The target is the putative major cold shock protein CspA from Aerococcus christensenii.

Target sequence: MYEGYVESYNAQKGYGYLVIENDPSKEKIFIHQSALERLNIPSLIVGQRVLFEVAPGRKGPQAVALQLM

Starting nanobody, numbered sequentially along its chain: QVQLVESGGGSVQAGGSLRLSCVASGDTSSIYYMGWFRQAPGKEREGVAALNRRNGRTYYADSVKGRFTVSLDNAKNTVYLQMNSLKPEDTALYYCAAWALRGSRPSSGEGKYYWGQGTQVTVSA

Co-folded model of the target and the binder:
Amino acid sequence: MYEGYVESYNAQKGYGYLVIENDPSKEKIFIHQSALERLNIPSLIVGQRVLFEVAPGRKGPQAVALQLM
Amino acid sequence: QVQLVESGGGSVQAGGSLRLSCVASGDTSSIYYMGWFRQAPGKEREGVAALNRRNGRTYYADSVKGRFTVSLDNAKNTVYLQMNSLKPEDTALYYCAAWALRGSRPSSGEGKYYWGQGTQVTVSA
Repeated sequence: MYEGYVESYNAQKGYGYLVIENDPSKEKIFIHQSALERLNIPSLIVGQRVLFEVAPGRKGPQAVALQLM
Repeated sequence: QVQLVESGGGSVQAGGSLRLSCVASGDTSSIYYMGWFRQAPGKEREGVAALNRRNGRTYYADSVKGRFTVSLDNAKNTVYLQMNSLKPEDTALYYCAAWALRGSRPSSGEGKYYWGQGTQVTVSA
């Protein structure tokens, strides 16, 4: 499981990006609004610390199993 | 435009190994991720492995972790899938995939991506 933070989230478009903690490459990991459903929240706040897994998705790697810290 | 051509598929007994190759050609400079998907008969296409071309980080489906390794030779624009400890449930058509950046960001829901034609892997008990 990765630890990181919310780099951006667009609630109107329903997606954003996470960054892995201490990652010099600053790879932006795609996250779709569907990953927020289990948490019953409508969006993410920039800078929010999170735990997540990354799975290969049809549109590239994406964050799954999201938890807020 | 990007073209992807897979090779290396075949038949093998359970416990065996295969190595798939995928050569990318065309305008490959924008490709950010490369990876592998598979589709078994009667099932939906599922992600297997992905590799970030810039930082080398790899991601795997849980069903293949510890058995499959994705790697890249940037000089040859070739991504590989080393498949070890093969099981009958790994039987599928394996597709190479590539994701191109859209602007300065990795793929969004509307990003560009490309598929190969697929190479068959058959694992007998």

Every structure and binding effect here is computed, and none is measured.

## Positions 107 and 113

Is S107Y/Y113E better than the start, worse, or a tie? Better, by prediction. In the binder's CDR3 loop, S107 only grazes target Y17 and K59, whereas Y107 makes a backbone hydrogen bond to Y17 and lies against target F30 and K59. Binder S108 gains a backbone hydrogen bond to target Y15, while E113 gives up most of the old ring's contact with K59.

The added packing at 107 may outweigh that loss, though the two effects are not separated. Both substitutions enter the baseline, the best design so far, on which each candidate is built.

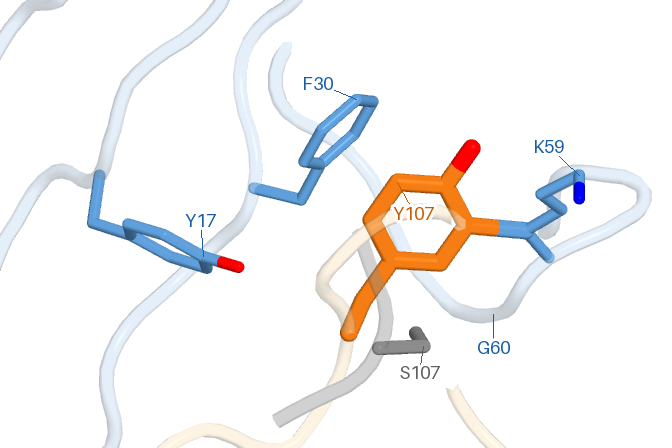
S107Y beside target Y17, F30, K59 and G60, with the old side chain gray, the new one orange and target residues blue. Here and below, any dashes link polar atoms that lie close in one sampled model; a bond that most other predictions lack is treated as absent in the text.

## Positions 107 and 108

Would Y107F/S108R bind more weakly than the baseline, or more strongly? Probably neither, as the predictions are roughly equal. F107 loses the contacts with target Y17 and F30 and only brushes K59, and R108 loses the backbone hydrogen bond to target Y15. These losses do not explain a tie. The baseline stays.

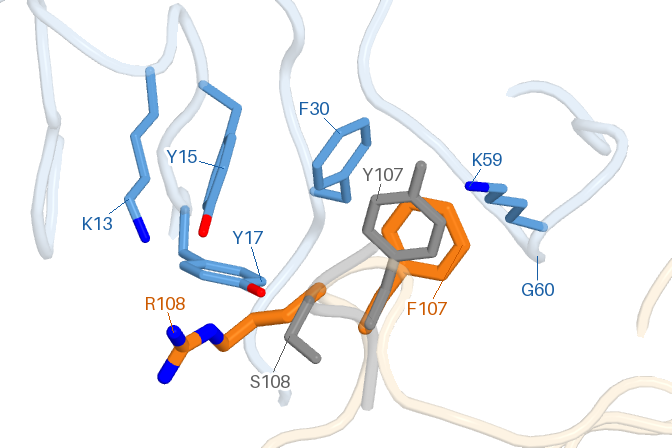
Y107F/S108R near target Y15, Y17, F30 and K59.

## Positions 52 and 113

Does N52R/E113S damage binding? It does, and predicted binding suffers badly. In the baseline, CDR2 residue N52 hydrogen-bonds to target E27, while E113 hardly reaches the target. The candidate cannot be placed reliably, so its contacts are unknown. Arginine might seem a natural partner for glutamate, but it may be too long for the space asparagine occupies.

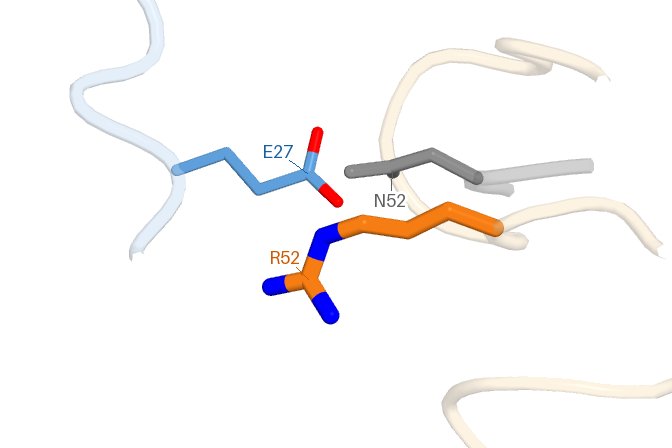
N52R beside target E27.

## Positions 99 and 107

Is W99K/Y107S a stronger binder? No, it is predicted to be weaker. Binder W99 lies along target R58, K59 and G60 and hydrogen-bonds to the R58 backbone. K99 keeps only the K59 contact, S107 finds no steady partner, and binder R105 loses its salt bridge to target E7. Removing both rings plausibly leaves this stretch of the target poorly covered.

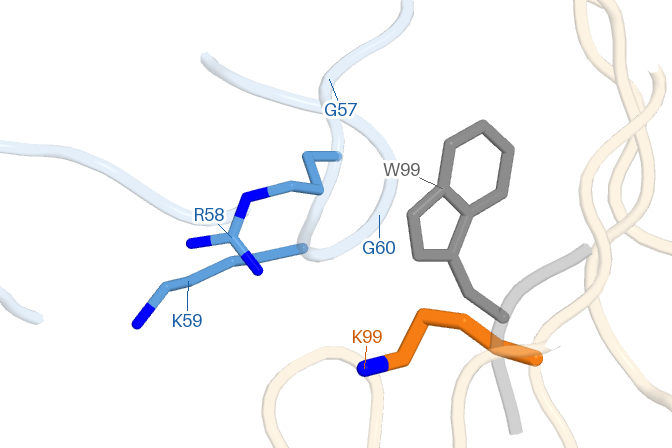
W99K alongside target G57, R58, K59 and G60.

## Positions 33 and 107

Is Y33F/Y107K going to bind worse? Yes, far worse by prediction, with no trustworthy arrangement of the complex. In CDR1, phenylalanine lacks the hydroxyl of Y33, a residue that hydrogen-bonds to target E27. Lysine at 107 replaces a ring resting on target F30 and K59 with a flexible, positively charged chain. Either change could contribute.

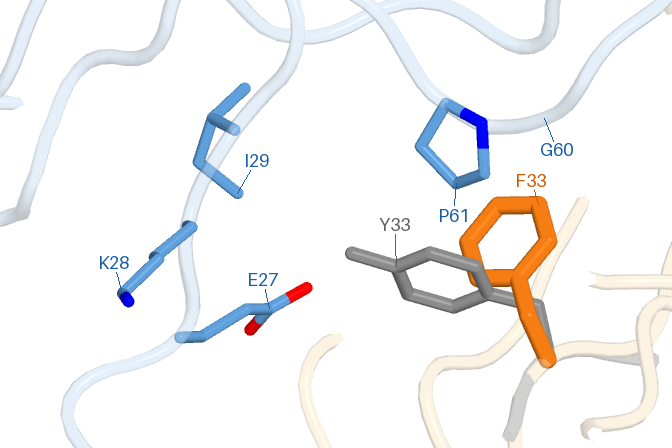
Y33F laid onto the earlier design's pose, near target E27, K28, I29, G60 and P61.

## Positions 55 and 59

Is N55T/Y59F a gain, a loss or a wash? A predicted loss. Binder N55 hydrogen-bonds to target S25 and E27, which T55 scarcely reaches. F59 still rests on target V54 and P61, but loses the tyrosine's hydrogen bond to E27 and its contact with target Y2. Both substitutions take a partner from E27, suggesting that this carboxylate needs well-placed hydrogen-bond donors.

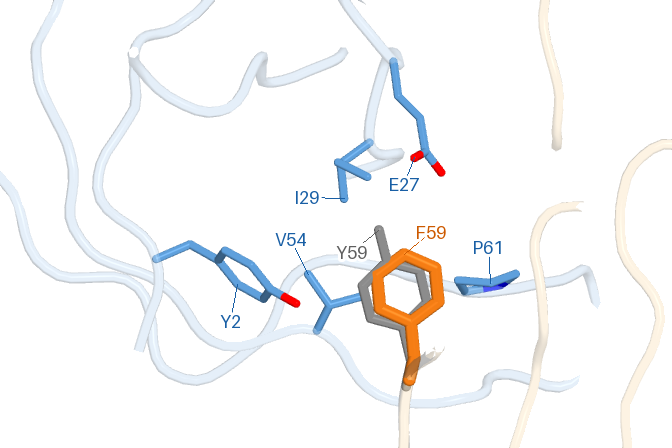
Y59F among target Y2, E27, I29, V54 and P61.

## Positions 55 and 107

What should we call N55Y/Y107M: better, worse or tied? Worse, as modelled. Y55 touches target S25 and E27 without the asparagine's hydrogen bonds. M107 spreads over target F30, K59, G60 and P61 but loses the backbone hydrogen bond to Y17, and binder P106 leaves target K28. The wider packing apparently fails to repay the lost polar contacts.

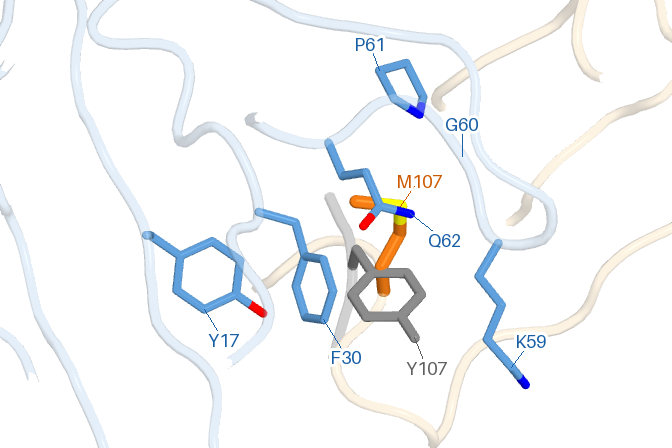
Y107M with target Y17, F30 and K59 through Q62.

## Positions 59 and 105

Would Y59V/R105S weaken binding or strengthen it? It is expected to weaken it greatly. V59 sits against target V54, P56 and P61, but no longer reaches Y2 or E27. Binder R105 has a salt bridge to target E7 and a hydrogen bond to S8, and S105 loses both, contacting only target Y17. The shorter side chains each abandon an acidic partner, a likely part of the cost.

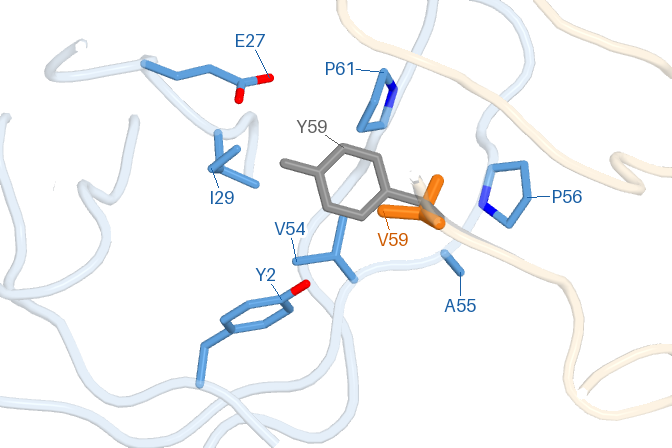
Y59V near target Y2, E27, V54, P56 and P61.

## Positions 99 and 113

Does W99H/E113M harm binding? It doesn't; predicted binding improves. H99 covers less of the target than tryptophan and hydrogen-bonds to the backbone of target K59 instead of R58. M113 settles against K59, which E113 only skims. Binder Y107 also gains a hydrogen bond to the K59 backbone, and P106 gains a backbone hydrogen bond to target Y17.

Methionine may suit the hydrocarbon stem of that lysine, and the smaller histidine may let CDR3 seat differently, but neither can be credited alone. Both substitutions join Y107 in the new baseline.

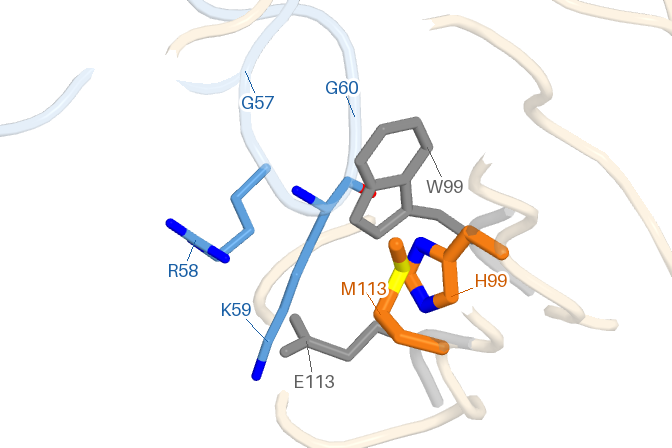
W99H/E113M beside target G57, R58, K59 and G60.

## Positions 33 and 108

Does Y33R/S108N make a stronger binder? No, the prediction is a far weaker one, with no dependable placement on the target. In the new baseline, Y33 hydrogen-bonds to the backbone of target G57 and lies over K59, G60 and P61, while S108 has little contact to lose. Arginine at 33 may fit poorly on a segment that already carries positive charge, although its effect is not isolated.

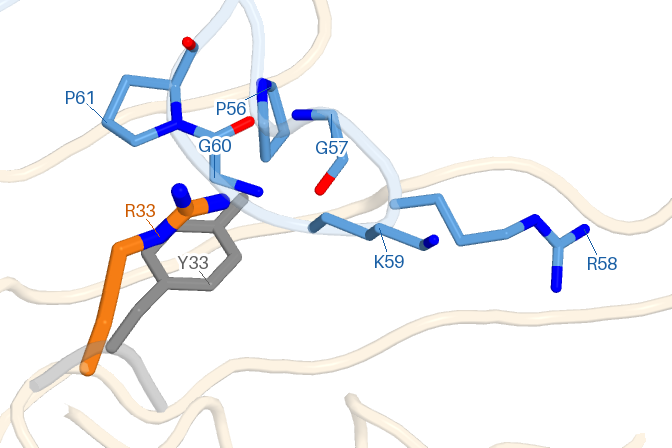
Y33R laid onto the earlier design's pose, beside target P56 through P61.

## Positions 105 and 107

Will R105S/Y107S bind worse? Yes, it is predicted to. Baseline Y107 rests on target F30, K59 and G60 and hydrogen-bonds to the backbone from R58 to G60, whereas S107 offers just a hydrogen bond to target Y17. S105 loses the salt bridge to target E7, and binder H99 lets go of K59. The serines seem too short to hold CDR3 across this surface.

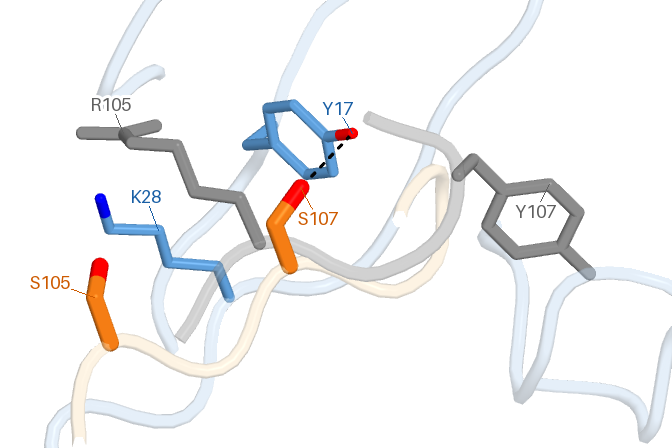
R105S/Y107S near target Y17 and K28, with the old binder laid onto the new pose.

## Returning to 99 and 107

And H99W/Y107S: gain, loss or wash? The computation gives a loss. The restored tryptophan touches target K59 without the histidine's backbone hydrogen bond, and S107 trades the tyrosine's network for a faint touch on target Y17. Binder R105 also loses target E7 despite being unchanged, which suggests that the CDR3 contacts depend on one another.

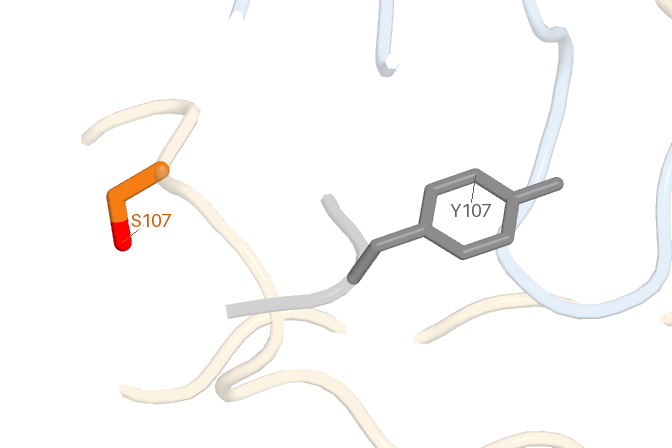
Y107S, with the old binder laid onto the new pose.

## Returning to 33 and 107

Does Y33L/Y107F come out better, worse or level? Far worse, in the prediction. L33 still meets target G60 and P61, and F107 still meets F30, K59 and G60, but both lose their hydrogen bonds to the target backbone. L33 and binder M113 also lose contact with K59.

The tyrosine hydroxyls may therefore matter here. Recall, though, that Y107F is part of a tie on the earlier baseline, so we cannot pin this drop on 107 alone.

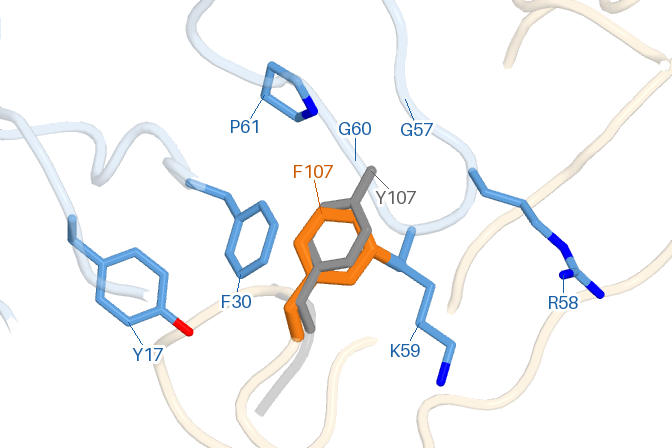
Y107F with target Y17, F30 and G57 through P61.

## Another pairing at 99 and 107

Would H99Y/Y107D hold the target more loosely or more tightly? More loosely, by prediction. Y99 keeps contact with target K59 but drops the hydrogen bond to its backbone. D107 leaves the tyrosine's site and only grazes target Y17, while binder R105 loses target E7, Y17 and K28. Aspartate forms no salt bridge with target R58 or K59, so opposite charge seems a poor replacement for shape and reach.

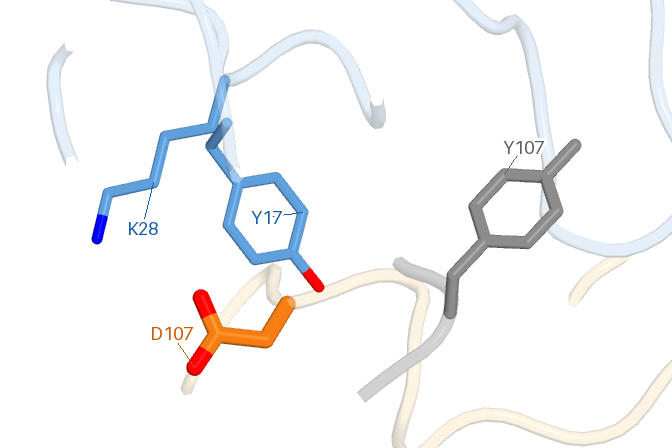
Y107D near target Y17 and K28, with the old binder laid onto the new pose.

## Positions 58 and 106

Does T58M/P106R hurt binding? It does, with a large predicted drop. Binder position 58 hardly touches target Y2 with either side chain. P106 rests on target Y17 and makes a backbone hydrogen bond to it, whereas R106 has no lasting contact. The R105 salt bridge and H99 hydrogen bond vanish too. Proline's rigidity may help shape CDR3, though an effect of M58 cannot be excluded.

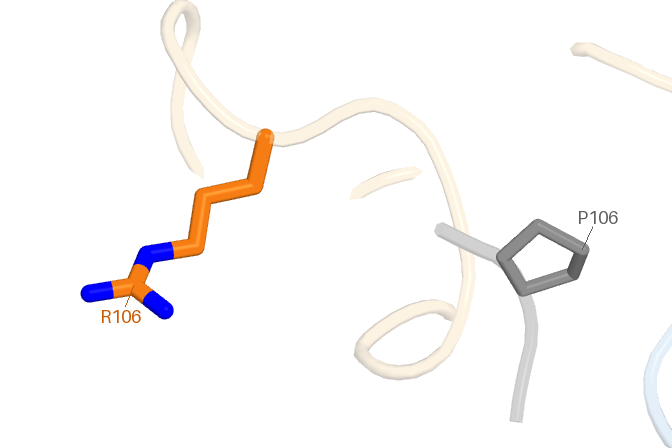
P106R, with the old binder laid onto the new pose.

## Positions 33 and 59

Is Y33M/Y59W stronger than the baseline? No, it is predicted to be much weaker, and its position on the target is too uncertain to read contacts from. The two baseline tyrosines both touch target P61, with Y33 hydrogen-bonding to the target's G57 backbone and Y59 to its E27. Methionine cannot donate such a bond, and tryptophan may be too bulky to reproduce the geometry.

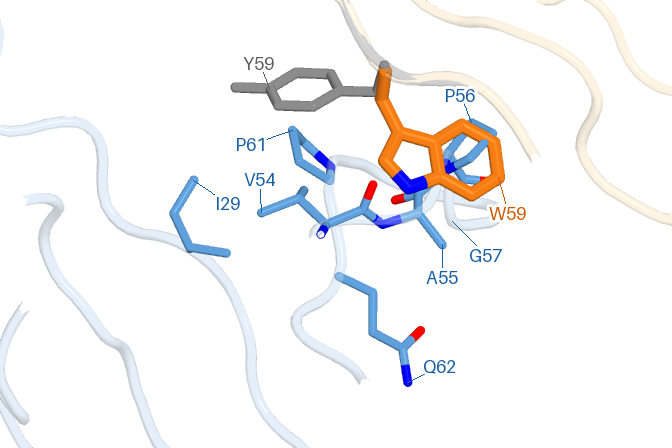
Y59W laid onto the earlier design's pose, near target I29, V54, P56 and P61.

## Lysine at 99, serine at 107

Is H99K/Y107S going to bind less well? Yes, far less well as modelled. K99 keeps the histidine's types of contact with target K59, but S107 leaves the tyrosine's site for target K28. Binder R105 moves from target Y17 toward K26, and P106 pairs its backbone with that of K28. CDR3 appears to slide into a less favorable position, and the baseline is kept.

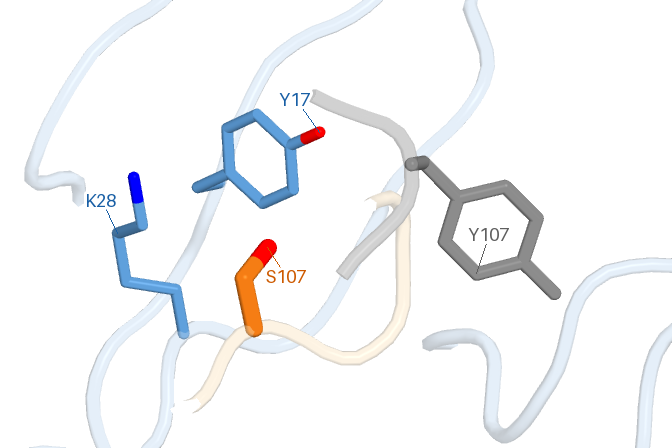
Y107S near target Y17 and K28, with the old binder laid onto the new pose.

## What the target asks of a binder

The best predicted design carries W99H/S107Y/Y113M relative to the start, and its modelled interface is confident.

Final sequence: QVQLVESGGGSVQAGGSLRLSCVASGDTSSIYYMGWFRQAPGKEREGVAALNRRNGRTYYADSVKGRFTVSLDNAKNTVYLQMNSLKPEDTALYYCAAHALRGSRPYSGEGKMYWGQGTQVTVSA

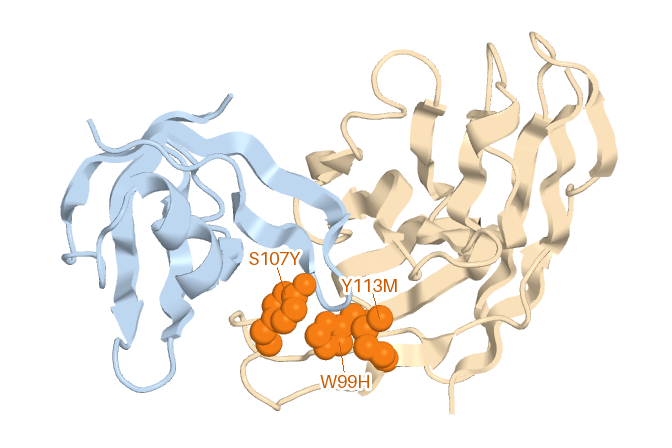
The whole final complex, with the target pale blue, the binder pale orange and side chains that differ from the start as orange spheres.

So what do the predictions favor? Along target G57 to P61, they favor side chains that both pack and hydrogen-bond to the backbone: tyrosine at binder 33 and 107 and histidine at 99, with methionine at 113 against target K59. Around target E27, they favor the donors N52, N55 and Y59, next to binder R57, whose salt bridges to target D23 and E27 go untested. Across target E7 and Y17, they favor a long, positive arginine at 105 and a rigid proline at 106.

Because the substitutions come in pairs, these preferences are inferences. The predictions argue against small or charged residues at 107, lysine at 99, replacing Y33, R105 or P106, and trading the hydrogen bonds to target E27 for bulk or nonpolar contact alone.